Designing a nanobody against a LytTR family protein

The target is a LytTR family DNA-binding domain-containing protein from Eubacteriales, with this sequence: MQTGFGSFFENDLCLPAHKFPINVNRTIILLDIRQIVYIETCCRSCIIHTVSRDYTENQLLGEYEKRLSSCGFYRIHKSYLINLNYISEMFPWANNSMAVKMQGFEKEILPVGREKIKQFKQIIGV

The binding site consists mostly of loops, with some strand and helix, and mixes hydrophobic, polar and charged residues. Every structure and binding outcome here comes from computer prediction rather than measurement.

The binder is a nanobody, numbered sequentially rather than by an antibody scheme, and it starts as: QVQLQESGGGLVQAGGSLRLSCAASGNTSSISVMGWYRQAPGKEREFVAAILKNGITVYADSVKGRFTISRDNAKNTVYLQMNSLKPEDTAVYYCASNRGEYWGQGTQVTVSS

Predicted structure:
Amino acid sequence: MQTGFGSFFENDLCLPAHKFPINVNRTIILLDIRQIVYIETCCRSCIIHTVSRDYTENQLLGEYEKRLSSCGFYRIHKSYLINLNYISEMFPWANNSMAVKMQGFEKEILPVGREKIKQFKQIIGV
Amino acid sequence: QVQLQESGGGLVQAGGSLRLSCAASGNTSSISVMGWYRQAPGKEREFVAAILKNGITVYADSVKGRFTISRDNAKNTVYLQMNSLKPEDTAVYYCASNRGEYWGQGTQVTVSS
């Protein structure tokens, strides 16, 4: 029996119907968490990068991490929370560090914090 | 660069099916997400479906269970199988790569009652 990378959305109980409410300029938008590629912090706000478009919410990255960590998301850096299903490539970075590129965002290099590397490798199986 | 060419649009009765194709050419090695968007007259362009290199698919709620996206990596072609079509599916359907870095010219789908 062959084992490989599983879906990081296997916990169907993490959020009902895979919906994640965000508040954008007083409008509540229900995001499908399966469409979220990664979230980055910027100037007291977060930019939510999805397969179709970006959203900005006045929220701390730690709040997203708390709500999404059981849904296949991992905080690789103080500034980046990524959906593990969307990793395009992983590669060595300067000074024994690591970086990733996300599918659809290959022009962006996302560093993995040094303290995160060991656990991140265990999660990915490398 | 990348060029995208849609085909398969047309006129179909409600309840019918159509299969759209999108062939990619040019520097296709940089494409990791392929998707479909649609735009009805007087409305904003909206997301329909996307497929990743690793085979993960995502769908808009309005088409989930009726539409199926698939990909033939050897041909650099993405397909959208549209079943149980409704008049509200009437739109110009656009193929897009990497969230709209490149767009096709669009193909008209018209669903009559």
């Amino acid at each position: 029996m062959q084992t490989g990378f599983g879906s990081f959305f296997e916990n169907d109980l993490c959020l009902p119907a895979h919906k994640f409410p965000i508040n954008v300029n007083r409008t509540i938008i229900l995001l499908d968490i399966r469409q979220i590629v990664y979230i980055e912090t910027c100037c007291r706000s977060c930019i939510i990068h999805t397969v179709s478009r970006d959203y900005t919410e006045n929220q701390l990255l730690g709040e997203y991490e708390k709500r999404l960590s059981s849904c296949g998301f991992y905080r690789i850096h103080k500034s980046y929370l990524i959906n593990l299903n969307y990793i395009s490539e992983m590669f060595p970075w300067a000074n024994n560090s690591m970086a990733v590129k996300m599918q659809g965002f290959e022009k962006e290099i996302l560093p993995v914090g040094r303290e995160k590397i060991k656990q991140f490798k265990q999660i990915i199986g490398v | 660069q990348v060029q995208l060419q849609e085909s398969g649009g047309g006129l179909v009765q409600a309840g019918g099916s159509l299969r759209l194709s999108c062939a990619a050419s040019g520097n296709t090695s940089s494409i990791s997400v392929m998707g479909w968007y649609r735009q009805a007259p007087g409305k904003e362009r909206e997301f329909v479906a996307a497929i990743l290199k690793n085979g993960i698919t995502v769908y808009a709620d309005s088409v989930k269970g009726r539409f199926t996206i698939s990909r033939d990596n050897a041909k650099n072609t993405v397909y959208l199988q549209m079943n149980s079509l409704k008049p509200e599916d009437t739109a110009v359907y656009y193929c897009a790569s990497n969230r709209g870095e490149y767009w096709g010219q669009g193909t008209q789908v018209t669903v009559s009652s």

Its three binding loops all take part. CDR1 meets target residues Q103, G104 and E106, CDR2 spans the target from R34 to Y86, and CDR3 reaches the target's D54 and K107. Each mutant is made from the best design so far, the working design, and compared with it.

What happens if CDR2 takes L to F at position 52, N to S at position 54 and V to I at position 58? The combination is predicted to be severely damaging. Originally, L52 rests against target Y86 and Q103, N54 hydrogen bonds to the backbone of target N85, and V58 touches target R34, Q35 and V51. The mutant cannot be placed reliably, and we cannot tell which substitution is responsible.

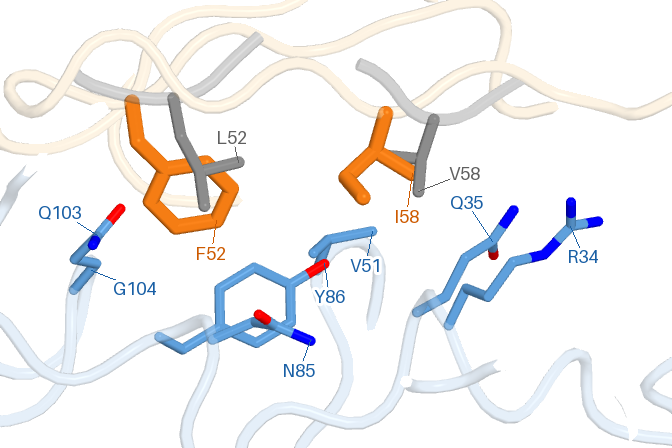
V to I at position 58 and L to F at position 52 near target R34, V51 and Y86, with old side chains gray, new ones orange and target residues blue. In every panel, a dashed line is a polar contact in that particular model; a bond that most other predictions lack is treated as absent in the text.

How about S to K at position 32 in CDR1, with L to R at position 52 and I to Q at position 56? This mutant underperforms badly in silico, with no dependable pose. It replaces S32, which hydrogen bonds to target E106 and the G104 backbone, and the hydrophobic side chains lying against target Y86 and N85. Long polar replacements may fit poorly, though their effects cannot be separated.

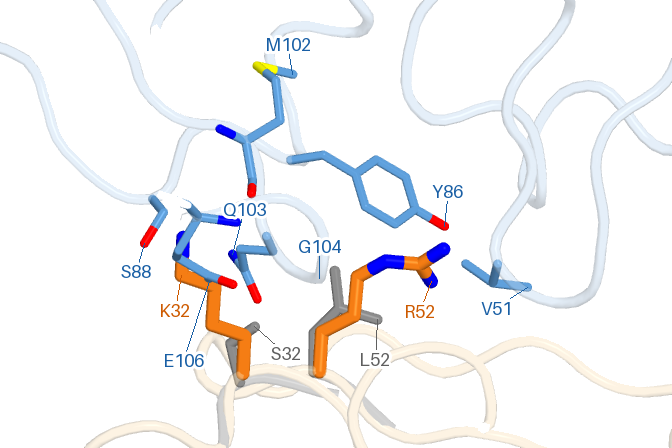
L to R at position 52 and S to K at position 32, overlaid on the earlier pose near target Y86, Q103 and E106.

Does V to G at position 33, in CDR1, matter? It is predicted to weaken binding greatly. The valine only grazes target Q103 and G104, yet without it the binder's placement becomes uncertain. Since glycine has no side chain and frees the backbone, the valine may be supporting the loop's shape.

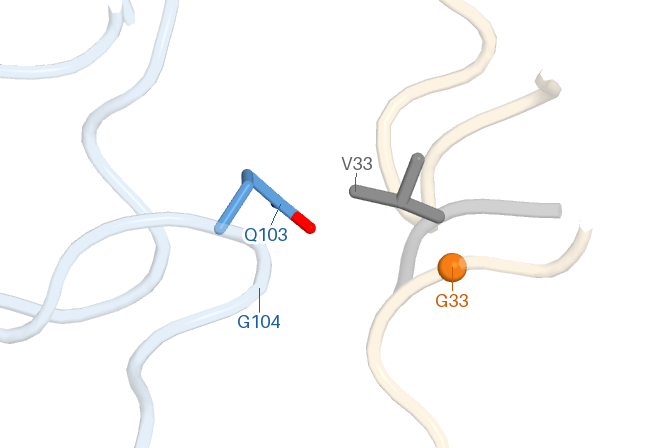
V to G at position 33, beside target Q103 and G104.

What does S to F at position 32 do? The modelled interface improves. The serine's hydrogen bonds give way to a ring lying against target G104, E106 and K107. Elsewhere, binder Y37 gains a hydrogen bond to the backbone of target S52 and binder L52 reaches target V51, while binder N54 loses its bond to target N85. Broader contact plausibly repays the lost bonds, and this mutant becomes the working design.

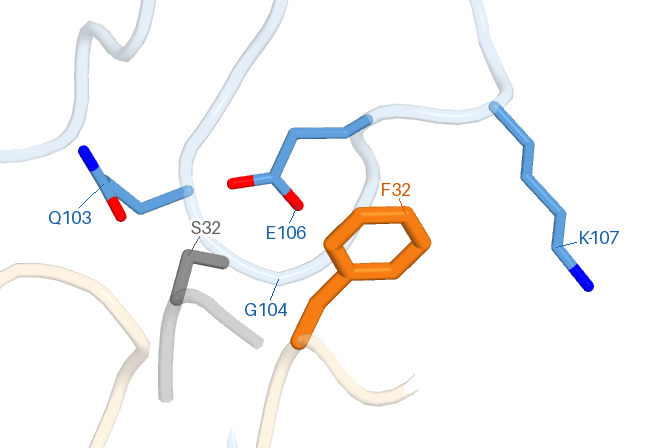
S to F at position 32, with target G104, E106 and K107.

And K to Y at position 53, in CDR2? It is expected to hurt considerably. The lysine makes only glancing contact with target Q103, and the tyrosine mutant has no trustworthy pose, so the contacts leave this result unexplained.

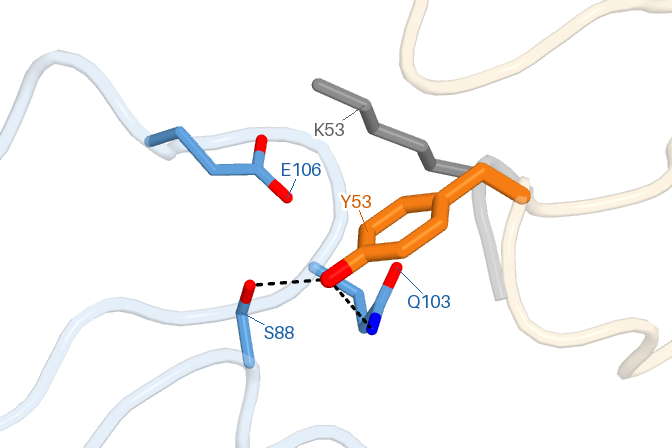
K to Y at position 53, near target S88, Q103 and E106.

Can the interface tell the difference if we substitute L to I at position 52? In the model it deteriorates sharply. Leucine nestles among target V51, Y86 and Q103, whereas isoleucine yields no reliable arrangement. The two are the same size, but isoleucine branches closer to the backbone, which suggests that shape matters here.

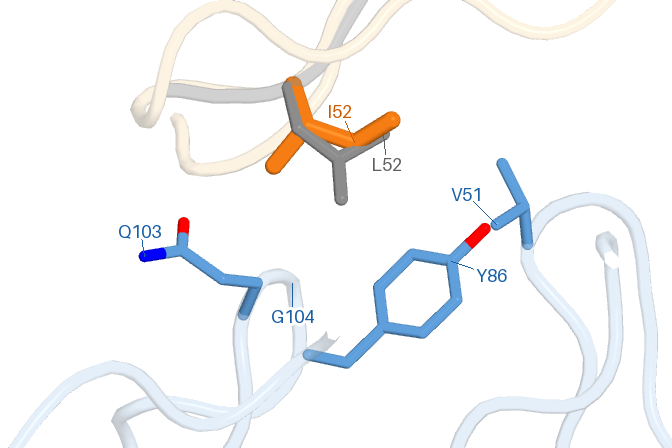
L to I at position 52, overlaid on the earlier pose among target V51, Y86 and Q103.

What about L to F at position 52, by itself? It is predicted to be strongly damaging. The ring keeps the leucine's partners and adds target G104, but binder F32 loses its own contact with G104, and binder I56 leaves target Y86. Perhaps the two phenylalanines compete for neighbouring space.

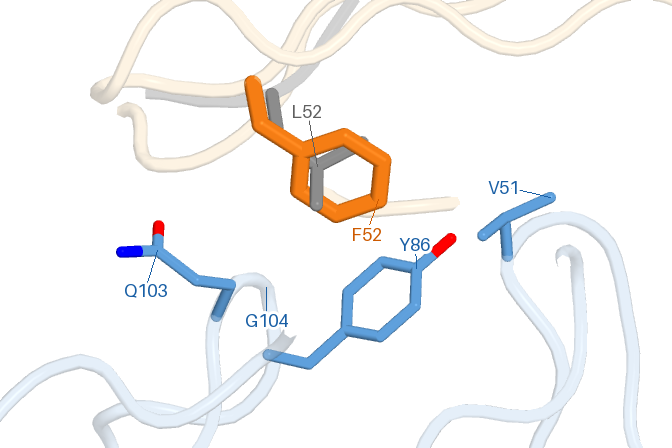
L to F at position 52, with target V51, Y86, Q103 and G104.

How does CDR3 respond to E to Q at position 101? The substitution is predicted to weaken binding substantially. The glutamate forms a salt bridge with target K107. Glutamine has nearly the same shape but no charge, and the mutant finds no convincing pose, so the charge pairing probably matters.

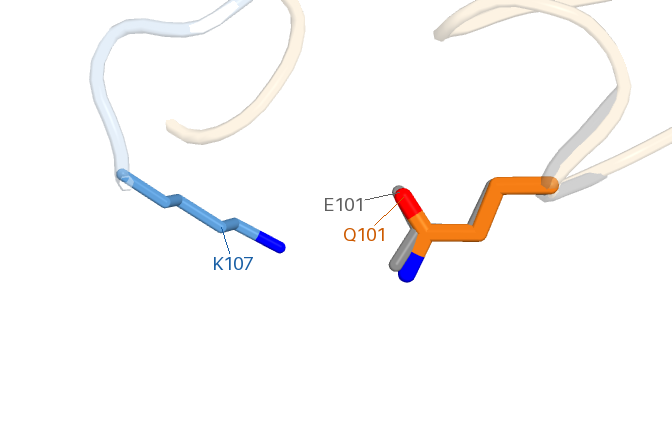
E to Q at position 101, overlaid on the earlier pose beside target K107.

Where does F to T at position 32 leave us? The mutant underperforms in silico. Threonine touches target E106 and hydrogen bonds to it, but gives up the ring's contacts with target G104 and K107. It seems to offer neither the breadth of phenylalanine nor serine's bond to the target backbone.

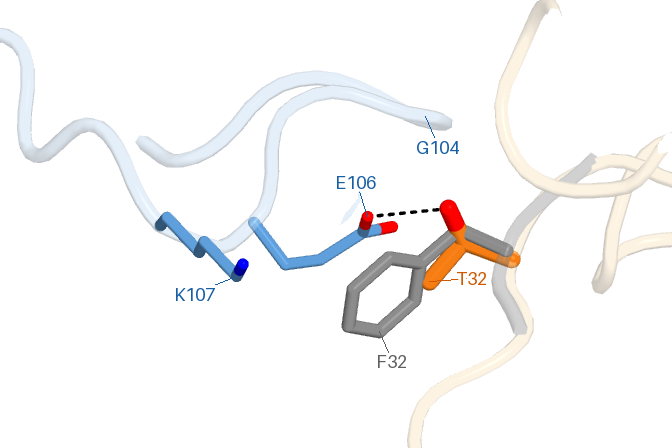
F to T at position 32, near target G104, E106 and K107.

What if we combine F to S at position 32 with two CDR2 substitutions, T to S at position 57 and Y to F at position 59? Together they are predicted to be advantageous, and all are carried forward. S32 recovers its hydrogen bonds to target G104 and E106. Position 57 has no lasting contact before or after, and position 59 keeps its backbone bond to target Q35. Binder K53 gains a backbone bond to target Q103 and binder F47 meets target V51, while binder Y37 loses its bond to target S52. Because position 32 merely returns to its starting residue, the CDR2 pair likely contributes, though neither member can be credited alone.

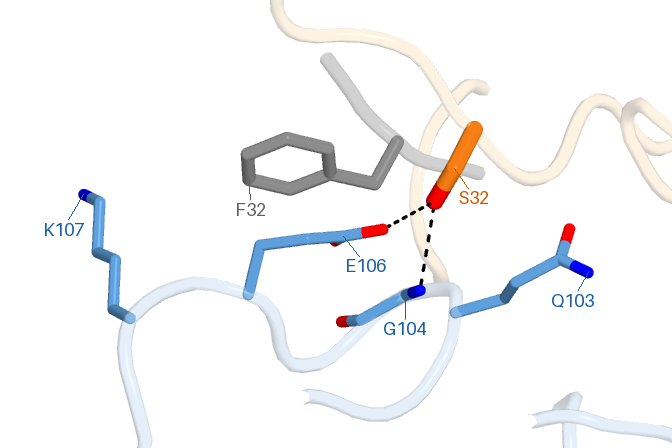
F to S at position 32, with target Q103, G104 and E106.

Would S to L at position 57 change anything? The modelled interface deteriorates markedly. Neither residue holds a steady contact with the target, yet binder V33 and K53 lose their contacts with target Q103, and binder V58 parts from target R34. The effect looks indirect, perhaps through the way CDR2 sits.

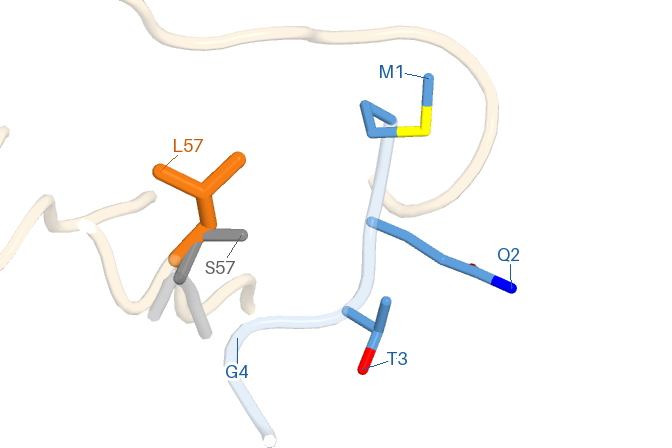
S to L at position 57, with target M1, Q2, T3 and G4.

What follows from V to Y at position 58? It is expected to hurt a great deal. Valine fits against target R34, Q35 and V51, while the tyrosine mutant cannot be positioned with confidence. That space may be too tight for a large ring.

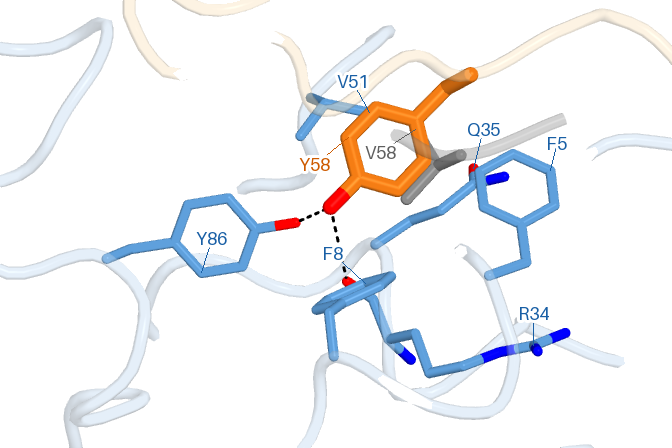
V to Y at position 58, among target R34, Q35, V51 and Y86.

How does V to L at position 33 fare? It outperforms the working design in silico and takes its place. Where valine touches target Q103, the longer leucine reaches target V51 and G104, and binder N98 also comes against G104. The extra hydrophobic reach probably fills space that valine leaves open.

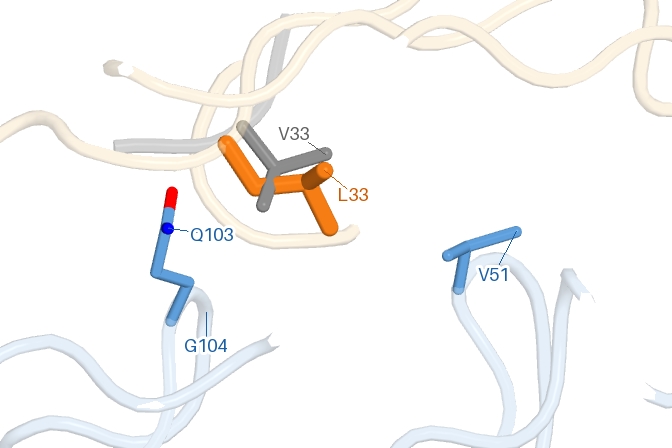
V to L at position 33, beside target V51, Q103 and G104.

What about L to N at position 33, K to Q at position 53 and R to Y at position 99, one in each loop? The set is predicted to be highly damaging, and no clear pose emerges. It removes the leucine beside target V51, alters the residue whose backbone bonds to target Q103, and replaces an arginine that forms a salt bridge with target D54. Any of these could contribute.

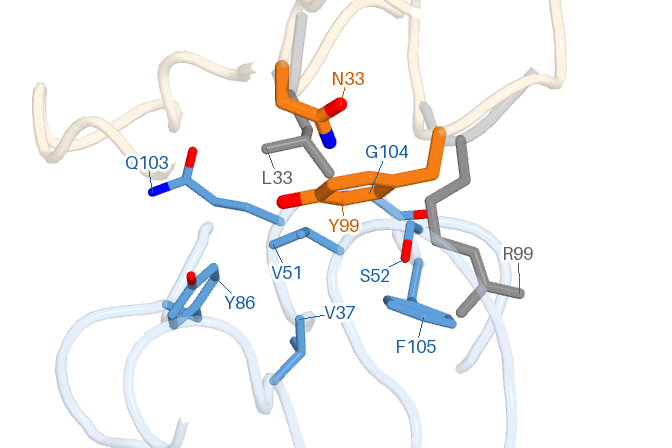
R to Y at position 99 and L to N at position 33, overlaid on the earlier pose near target V51, G104 and F105.

What should we expect of S to D at position 32? It is predicted to weaken binding sharply. Aspartate still touches target Q103 and finds a hydrogen bond to target S88, but loses the serine's bonds to target G104 and E106. It also puts a negative charge beside E106, so repulsion is a likely cause.

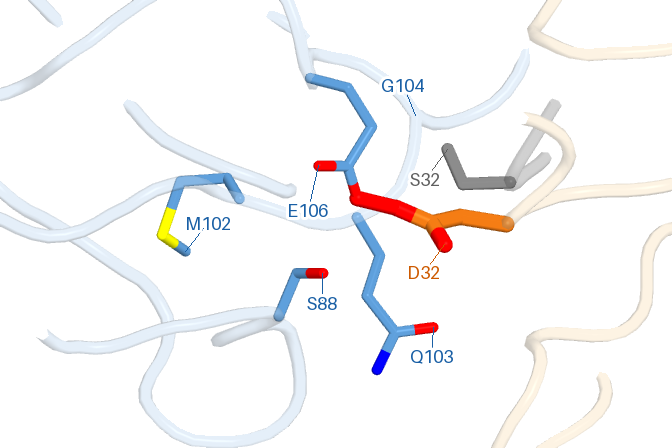
S to D at position 32, near target S88, Q103 and E106.

And L to S at position 33? This mutant underperforms by a wide margin in silico. Serine keeps none of the leucine's contact with target V51 and G104, and the binder shifts. Binder S32 loses its hydrogen bond to target G104, and binder K53 its bond to target Q103. As with glycine, too little hydrophobic bulk here appears to unsettle the neighbours.

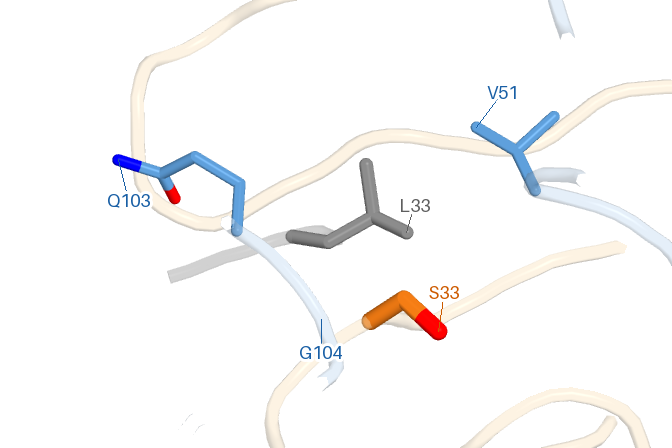
L to S at position 33, with target V51, Q103 and G104.

What comes of R to L at position 99? The modelled interface deteriorates severely. Arginine lies along target V51, R53 and F105, hydrogen bonds to the backbone of target T50 and pairs with target D54. Leucine touches target V51, G104 and F105 but can make neither polar interaction, and binder L33 loses its contacts too. Hydrophobic contact alone seems insufficient here.

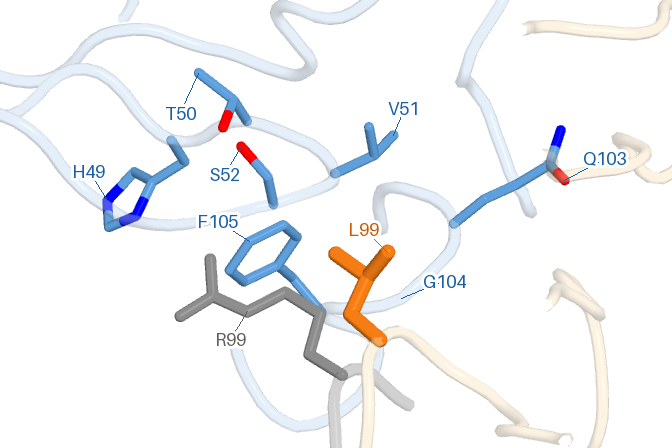
R to L at position 99, among target T50, V51, G104 and F105.

What does L to F at position 52 do in the present working design? It is predicted to strengthen binding, and it is kept. The ring retains the leucine's contacts with target Y86 and Q103 and adds target V37 and V51. Binder N54 regains its bond to the backbone of target N85, and binder I56 meets target Y86. Since the earlier mutant with this substitution alone, positions 32, 33, 57 and 59 have all changed. The smaller residue at 32 may leave room for the ring, but no mutant isolates that cause.

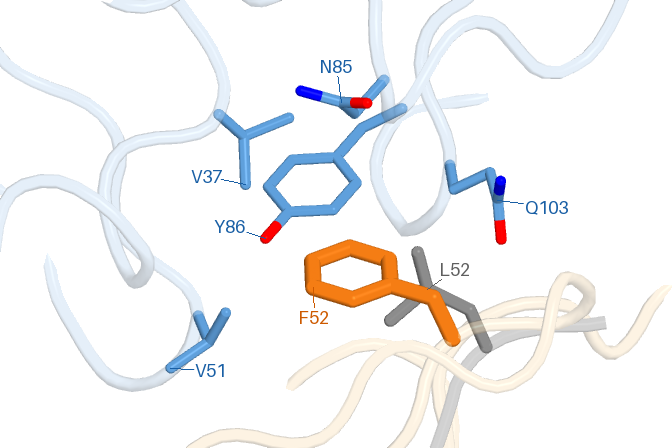
L to F at position 52, with target V37, V51, Y86 and Q103.

This mutant is the best design overall and far outperforms the start in silico. It carries V to L at position 33, L to F at position 52, T to S at position 57 and Y to F at position 59, and its interface is predicted with confidence.

Its sequence is: QVQLQESGGGLVQAGGSLRLSCAASGNTSSISLMGWYRQAPGKEREFVAAIFKNGISVFADSVKGRFTISRDNAKNTVYLQMNSLKPEDTAVYYCASNRGEYWGQGTQVTVSS

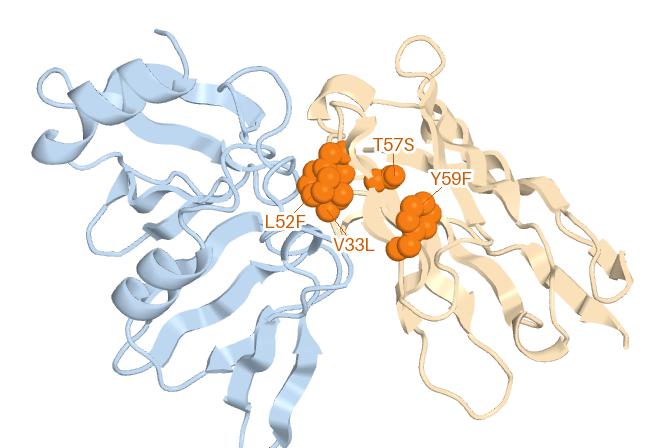
The whole final complex, with the target pale blue, the binder pale orange and side chains that differ from the start as orange spheres.

So what does this target want from a binder? The predictions favor hydrophobic cover over target V37, V51 and Y86, supplied by binder L33, F47, F52, I56 and V58. Shape counts as well as greasiness: leucine does best at 33, valine is preferred to tyrosine at 58, and phenylalanine at 52 is favored only in the setting that includes S32 and L33. Around this patch, the predictions favor complementary charges, with arginine at 99 facing target D54 and glutamate at 101 facing target K107. A small hydrogen-bonding serine at 32 suits target G104 and E106, although phenylalanine also serves there while position 52 is leucine.

The predictions argue against removing the CDR3 charges, placing an acid at 32, shrinking 33 to glycine or serine, and using isoleucine at 52. They also disfavor tyrosine at 53 and leucine at 57, where the side chains have little direct contact with the target. Above all, they favor judging each substitution together with its neighbours, since the same ring at position 52 is expected to hurt in one design and to help in another.